# Minibinder design against a Bacteroidales protein-tyrosine-phosphatase

The target is a protein-tyrosine-phosphatase from a Bacteroidales bacterium.

Target sequence: MKYLFLCQGNVCRSNMAEEILKERLMQINSDSLVDSAGFEPYLIGEETDKRAQNALLTKGYKPSTHRARLFQKTDFDDFDKIYVMDANIYRLVKEMARNNKDIEKIDYLMNEAYPEKNIPIVDPSFSDNLNDFINTIEMIENAIDAIIEKYEK

Starting minibinder: MSDKLSKKERKEFLKLQKKMKKLFKKVRKEIKEENGGKMDYDELDEKKEEFYDENPEFRKLYKKI

In silico complex, binder last:
Amino acid sequence: MKYLFLCQGNVCRSNMAEEILKERLMQINSDSLVDSAGFEPYLIGEETDKRAQNALLTKGYKPSTHRARLFQKTDFDDFDKIYVMDANIYRLVKEMARNNKDIEKIDYLMNEAYPEKNIPIVDPSFSDNLNDFINTIEMIENAIDAIIEKYEK
Amino acid sequence: MSDKLSKKERKEFLKLQKKMKKLFKKVRKEIKEENGGKMDYDELDEKKEEFYDENPEFRKLYKKI
């Protein structure tokens, strides 16, 4: 399986989801691949937000080494599952979709935990509170545990 | 990224990137204040396009990556 996580800047939410899924896949010796991307040209090449890194470390994950990149139409060809964090990201990806097959790859990440609810993962980067980043990780963990159960067993 | 940009291009990219990041901390706050504390993403996108239109060299540089 090939999984892609998308958020606006590719410096926080999608980066955390990438590391969490990589850790779960490593635990089960899965050959599935994980990447992340975003929609902000001015953030290309940026490292993961330091607060997101601190939250990952606090929860026992490895720090992200990902550098921010743009989502591209060819990602529809390269990935089996494309997960979005919120409605704005869904709109951006859907606008780039070329056909119904591309659209069928897109879903809200939290729909894996809570089907059809379209629950957003709010961007914690406007907060000064580390707990908001940790709470975001815990939401993502719930969805990723469901992904593992559904697609990796 | 460094593989696709010259040293001069990378320096200019980083300069414009820093300028935009600093400006957009203020722009986001202003949009939220005007919209009851909520982000207006259509207005934010419009402001980003304005920045790129005013700085076409930045658009040229990031398209190489």

All structures and binding effects described here are computed predictions, and none has been measured.

## Trial 1: K21R

Lys21, in the binder's first helix, lies against target Tyr42 and forms a salt bridge with target Glu46. With K21R, the modelled interaction gets weaker. The variant cannot be placed reliably on the target, and since arginine keeps the positive charge, the cause is unclear. The starting sequence remains the working design.

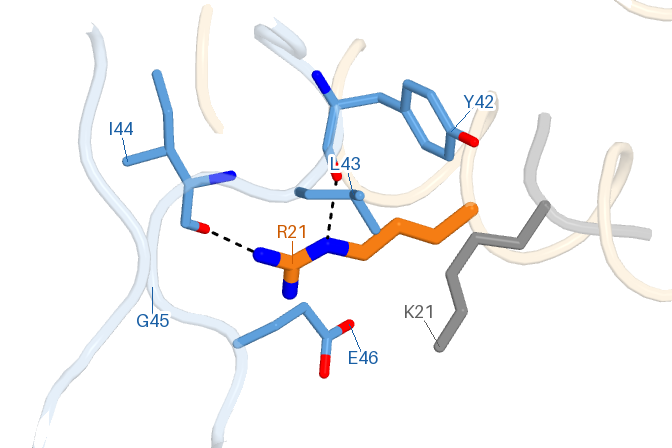
K21R near target Tyr42, Ile44 and Glu46, with the old side chain in gray, the new one in orange and target residues in blue. Only one of the repeated predictions is pictured each time, with dashes for its possible hydrogen bonds; the description keeps to bonds found in a majority of the models.

## Trial 2: Y62Q

Y62Q replaces a tyrosine in the binder's third helix that rests on target Pro41. The variant is predicted to bind worse and is dropped. Its placement is uncertain, but glutamine probably cannot replace the flat aromatic face that suits a proline ring.

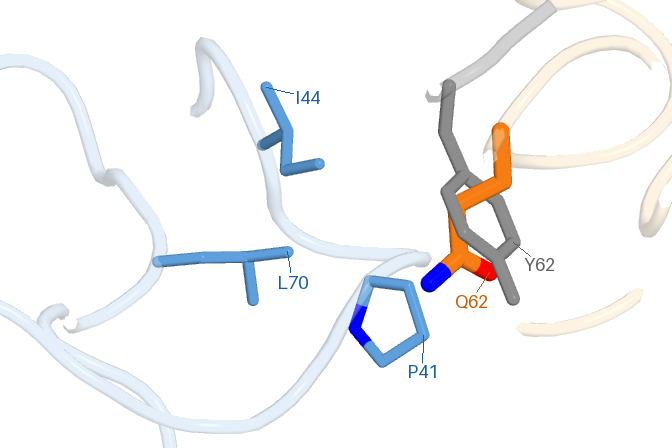
Y62Q with target Pro41, Ile44 and Leu70.

## Trial 3: K32Y

Lys32, in the binder's first helix, has no lasting contact with the target. K32Y is predicted to stabilize the complex and joins the working design. The new tyrosine meets Phe126 in a target loop, likely extending the interface by burying aromatic surface.

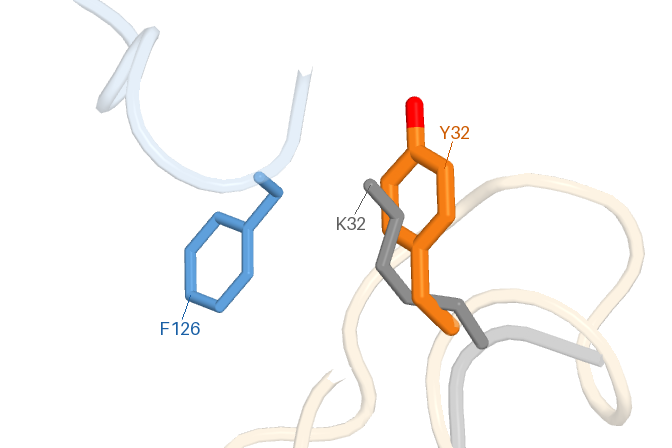
K32Y and target Phe126, with the old binder superposed on the new pose.

## Trial 4: Y32F and L44I

Y32F removes the hydroxyl from the binder ring touching target Phe126, while L44I alters a second-helix residue with no regular target contact. Predicted binding is essentially unchanged, and neither edit is kept. Phe32 still meets target Phe126 and binder Ile44 engages nothing, suggesting that the ring at position 32 matters more than its hydroxyl.

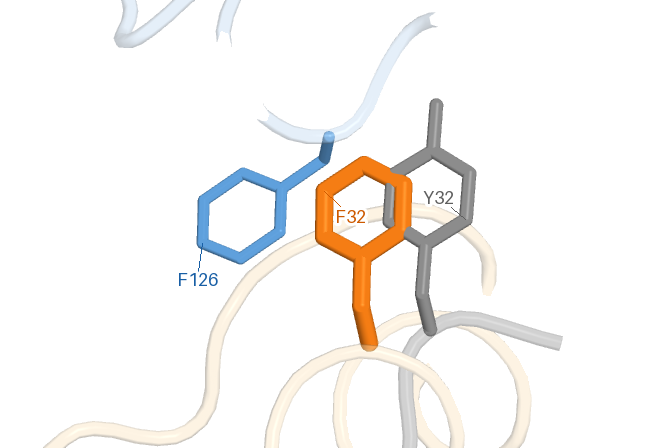
Y32F beside target Phe126.

## Trial 5: Q17V and K48R

Gln17, in the binder's first helix, hydrogen-bonds to the backbone of target Tyr42 and Ile44 and leans on Tyr42. Binder Lys48, in the second helix, forms a salt bridge with target Glu40. Together, Q17V and K48R make the modelled interaction much weaker and are discarded. No dependable pose emerges. Valine's side chain cannot hydrogen-bond, a plausible cause, although the arginine may also contribute.

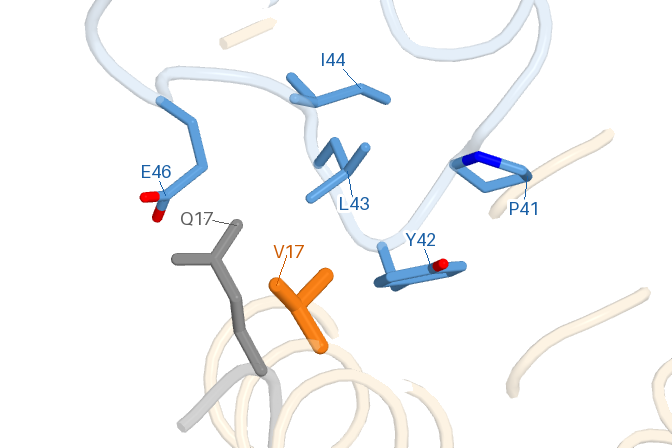
Q17V with target Pro41, Tyr42, Leu43, Ile44 and Glu46.

## Trial 6: Q17T and M20K

Q17T shortens the binder side chain that bonds to the target backbone, and M20K changes a first-helix methionine lying against target Tyr42. The pair is predicted to bind much worse and is not kept. The binding geometry is unresolved. Threonine may be too short to reach the backbone, and lysine may bring charge into a spot that favors nonpolar contact.

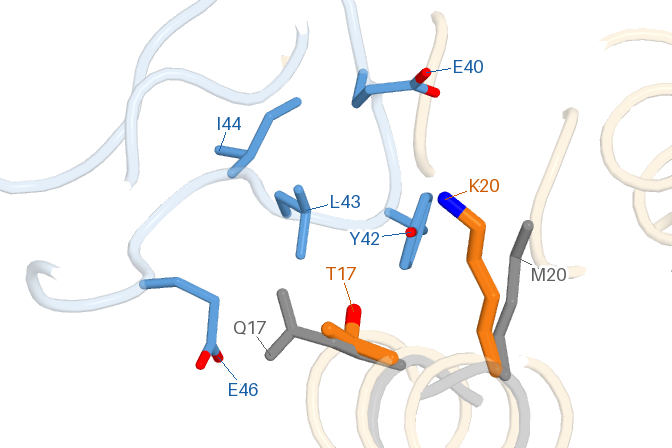
Q17T and M20K near target Tyr42, Ile44 and Glu46, with the variant overlaid on the earlier design's pose.

## Trial 7: R28N and M39F

Arg28, in the binder's first helix, hydrogen-bonds to target Ser125 and touches Phe126, as does Met39 from a binder loop. R28N with M39F leaves the modelled interaction about as strong, so the working design stays.

Asn28 now hydrogen-bonds to target Tyr42, and Phe39 keeps the Phe126 contact. Elsewhere, binder Tyr41 meets target Gln8, and binder Ile65 gains a backbone hydrogen bond to target Gln72. These gains may offset the loss of the arginine's contacts.

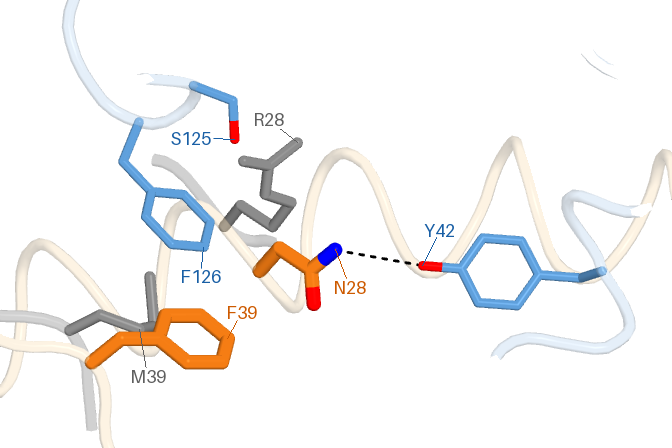
R28N and M39F with target Tyr42, Ser125 and Phe126.

## Trial 8: Q17M and K48Y

Q17M replaces the binder amide that bonds to the backbone of target Tyr42 and Ile44, and K48Y replaces the lysine paired with target Glu40. The edits are predicted to destabilize the complex greatly and are dropped. The model finds no trustworthy arrangement. Methionine cannot donate hydrogen bonds and tyrosine lacks a positive charge, so either loss could be responsible.

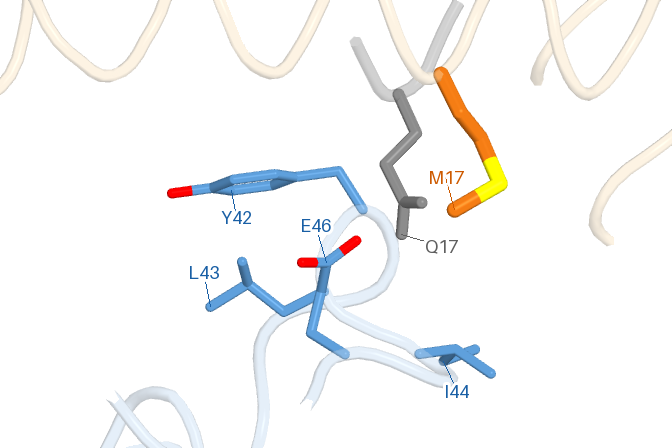
Q17M with target Tyr42, Leu43, Ile44 and Glu46.

## Trial 9: K21R and L44W

K21R changes the binder lysine that touches target Tyr42 and pairs with Glu46. L44W enlarges the second-helix leucine that has no lasting target contact. The modelled interaction gets much stronger, and both edits enter the working design.

Arg21 preserves the lysine's contacts, including the salt bridge. Trp44 hydrogen-bonds to target Glu40 and lies against both Glu40 and Tyr42, while binder Tyr41 picks up target Gln8. The indole, with its broad ring and NH donor, seems well matched to neighboring aromatic and acidic residues. K21R alone was unfavorable in trial 1, which points toward the tryptophan. However, that background lacked Tyr32 and L44W is not tested alone, so the gain belongs to the pair.

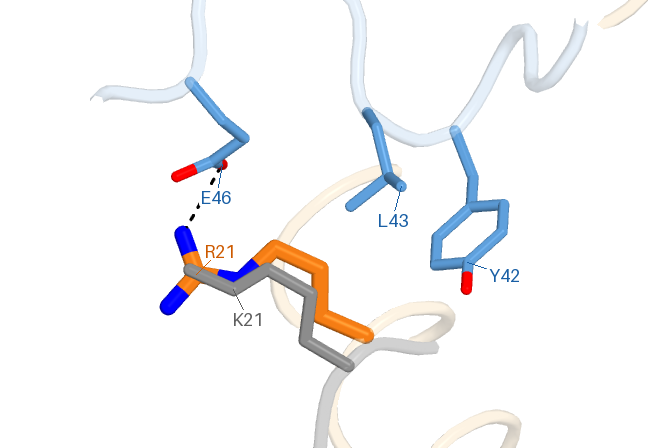
K21R with target Tyr42, Leu43 and Glu46.

## Trial 10: Q17E and D45R

Q17E turns the binder's backbone-bonding amide into an acid. D45R reverses the charge of a second-helix aspartate that forms a salt bridge with target Arg91. This variant is predicted to bind far worse and is set aside. Its pose is unreliable, and both edits could introduce repulsion: Glu17 near target Glu46, and Arg45 near target Arg91.

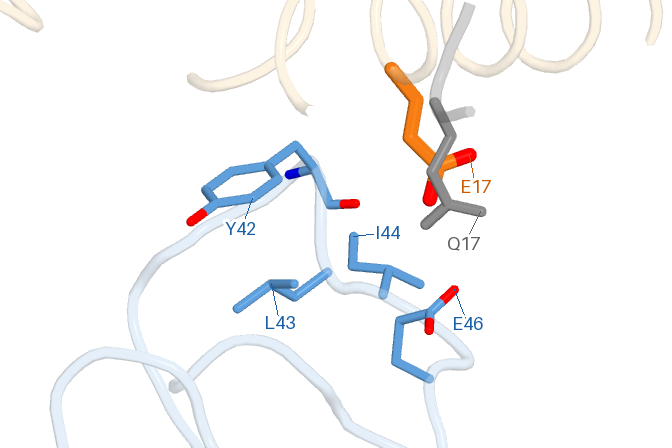
Q17E with target Tyr42, Leu43, Ile44 and Glu46.

## Trial 11: F13Y and F58R

Phe13, in the binder's first helix, touches target Ile44, while Phe58, in its third, covers target Pro41 and Tyr42. Combining F13Y and F58R makes the modelled interaction far weaker, and neither is retained. The binder cannot be positioned with confidence. Both edits add polarity to hydrophobic contacts, where burying a hydroxyl or a charge is probably costly.

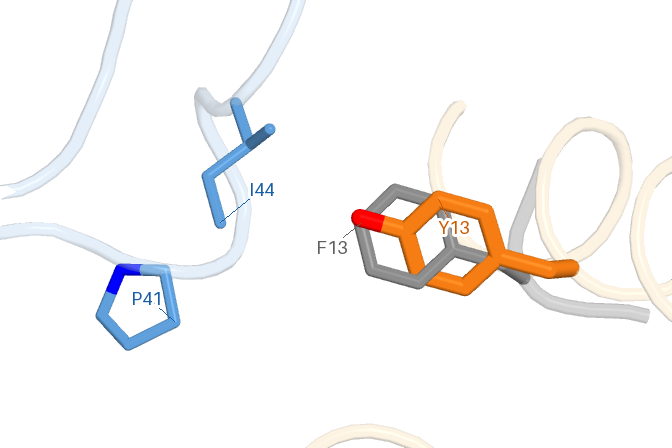
F13Y with target Pro41 and Ile44.

## Trial 12: F24G

F24G removes a side chain in the binder's first helix that sits against target Tyr42. It is predicted to destabilize the complex, so Phe24 stays. Glycine makes no consistent target contact. The lost aromatic surface likely matters, and glycine may also loosen the helix.

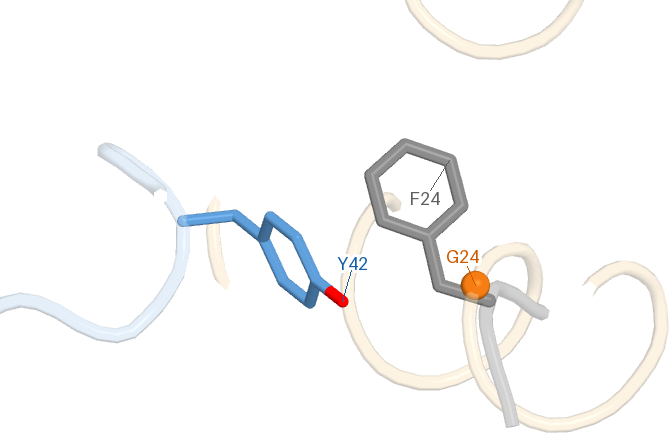
F24G beside target Tyr42.

## Trial 13: V27I

Val27, in the binder's first helix, does not regularly touch the target. V27I makes little difference to predicted binding and is not adopted. Isoleucine forms no lasting contact either, as expected for a conservative change away from the interface.

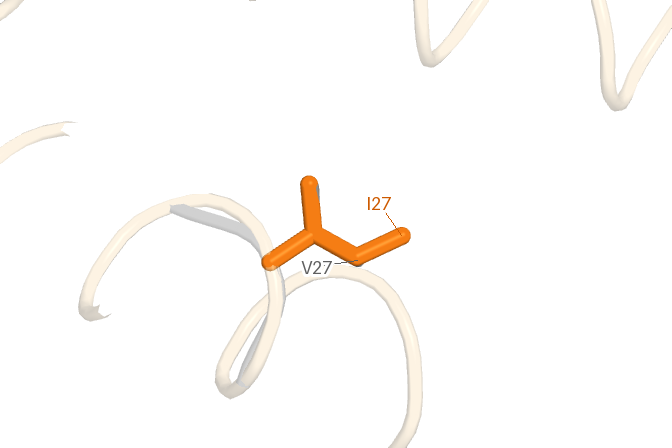
V27I, with no target residue close enough to be drawn.

## Trial 14: F13L

F13L puts a smaller hydrophobic side chain where the binder meets target Ile44. The modelled interaction gets weaker, and Phe13 is retained.

Leucine loses that contact, apparently for lack of reach. Binder Gln17 also shifts a backbone hydrogen bond from target Tyr42 to Pro41, binder Arg21 bonds to the backbone of target Tyr42 and Ile44, and binder Phe24 leaves Tyr42. The new bonds do not appear to compensate for the lost packing.

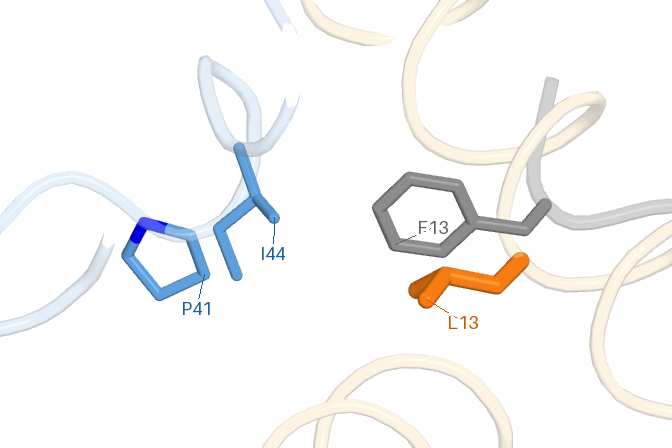
F13L with target Pro41 and Ile44.

## Trial 15: Q17Y and F58H

Q17Y puts a bulky ring where the binder bonds to the backbone of target Tyr42 and Ile44. F58H changes the ring covering target Pro41 and Tyr42. Much worse binding is predicted, and the pair is dropped. No clear pose results. Tyrosine probably cannot reproduce the amide's geometry, and histidine offers a smaller, more polar surface than phenylalanine.

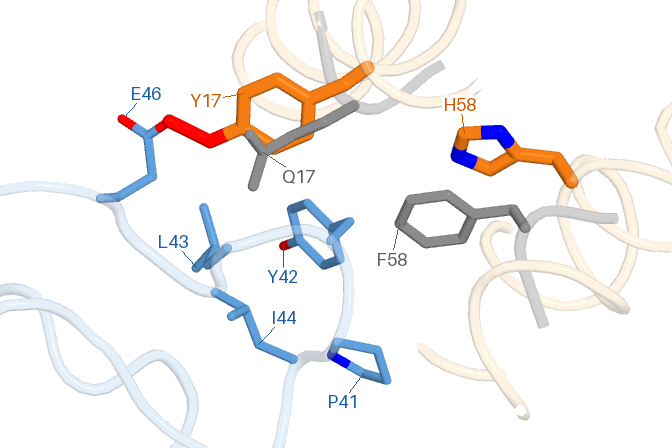
Q17Y and F58H with target Pro41, Tyr42, Leu43, Ile44 and Glu46.

## Trial 16: Y52N

Tyr52, in the binder's second helix, hydrogen-bonds to the backbone of target Tyr42. Y52N is predicted to bind worse and is not carried forward.

Asn52 makes no steady contact, presumably because it is too short. Binder Gln17 gains a bond to the backbone of target Pro41, and binder Arg21 to that of Tyr42 and Ile44. Meanwhile, binder Phe24 and Ile65 lose touch with target Tyr42 and Ile44, respectively.

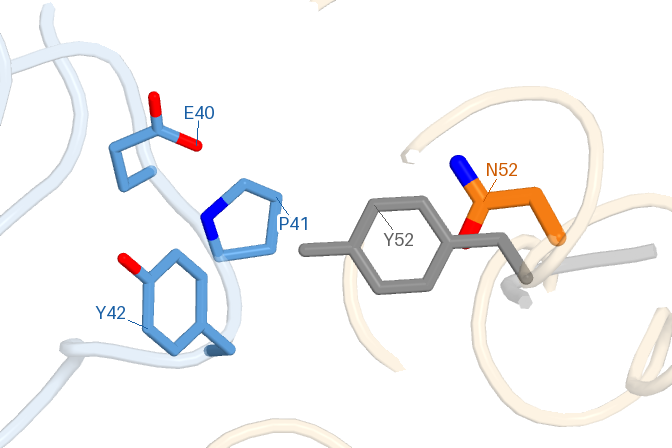
Y52N with target Glu40, Pro41 and Tyr42.

## Trial 17: Y32F and F58T

Y32F alters the binder ring against target Phe126, and F58T shrinks the residue over target Pro41 and Tyr42. The two are predicted to destabilize the complex substantially, leaving the working design as it is.

Phe32 holds its contact, but Thr58 no longer engages the target. Binder Gln17 and Arg21 gain the same backbone bonds as in trial 16. Since Y32F was tolerated alongside L44I in trial 4, the missing ring at position 58 is the likelier cause.

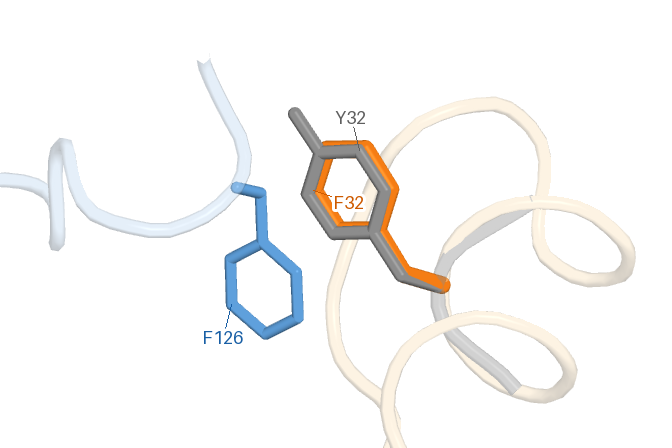
Y32F next to target Phe126.

## Trial 18: M39H and F58P

M39H changes the binder loop residue touching target Phe126, and F58P places proline in the third helix, facing target Pro41 and Tyr42. The modelled interaction becomes much weaker, and both are discarded. His39 still reaches Phe126, whereas Pro58 loses the phenylalanine's contacts and may distort the helix. That suggests position 58, though the edits are not separated.

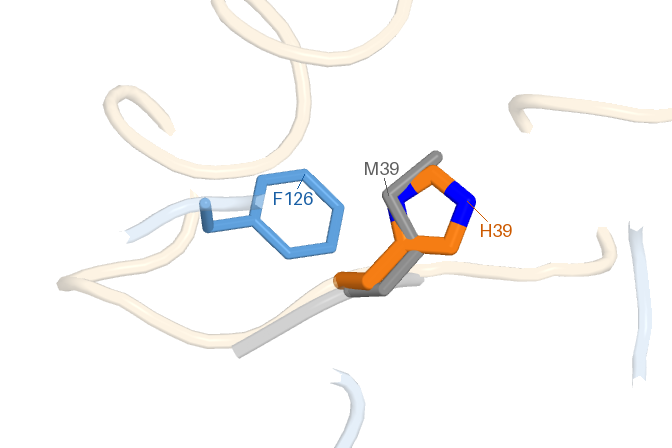
M39H beside target Phe126.

## Final design

The best design comes from trial 9 and carries K21R, K32Y and L44W. It is predicted to bind much better than the starting sequence, with a confidently modelled interface.

Final minibinder: MSDKLSKKERKEFLKLQKKMRKLFKKVRKEIYEENGGKMDYDEWDEKKEEFYDENPEFRKLYKKI

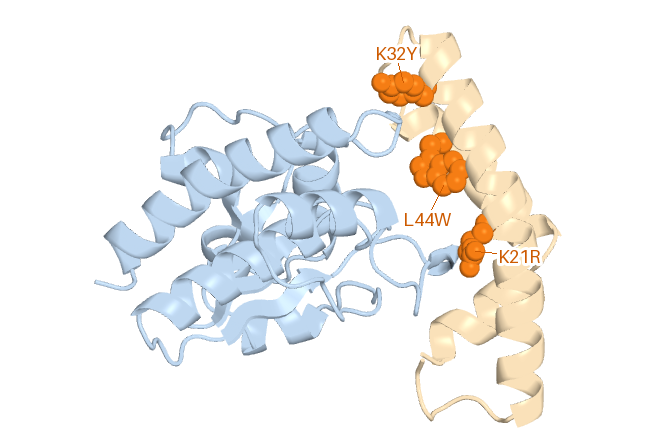
The final complex, with the target in pale blue, the binder in pale orange and side chains that differ from the start as orange spheres.

## What the predictions favor

The predictions favor a binder that encloses target Pro41, Tyr42 and Ile44 with large, mostly aromatic side chains. Binder Met20, Phe24, Trp44 and Phe58 surround Tyr42, Phe58 and Tyr62 cover Pro41, and Phe13 and Ile65 meet Ile44. Smaller replacements at positions 13, 24 and 62 each weaken the modelled interaction.

The target backbone here calls for hydrogen-bonding side chains with enough reach, supplied by binder Gln17 and Tyr52. Every variant replacing Gln17 or Phe58 is predicted to bind much worse, although each also carries a second edit.

Around this core, the preferred design has complementary charges: binder Arg21 with target Glu46, Lys48 with Glu40, Asp45 with Arg91, and Arg28 with Asp123. Binder Trp44 adds a hydrogen bond to target Glu40, but its benefit is seen only together with Arg21. Target Phe126 offers a further patch, which favors an aromatic ring at binder position 32 and appears more tolerant of changes at 28 and 39.

The predictions argue against shrinking the aromatic contacts, putting charge into the hydrophobic patches, or removing the side chains that bond to the target backbone. Even a charge-preserving swap needs checking in its own context.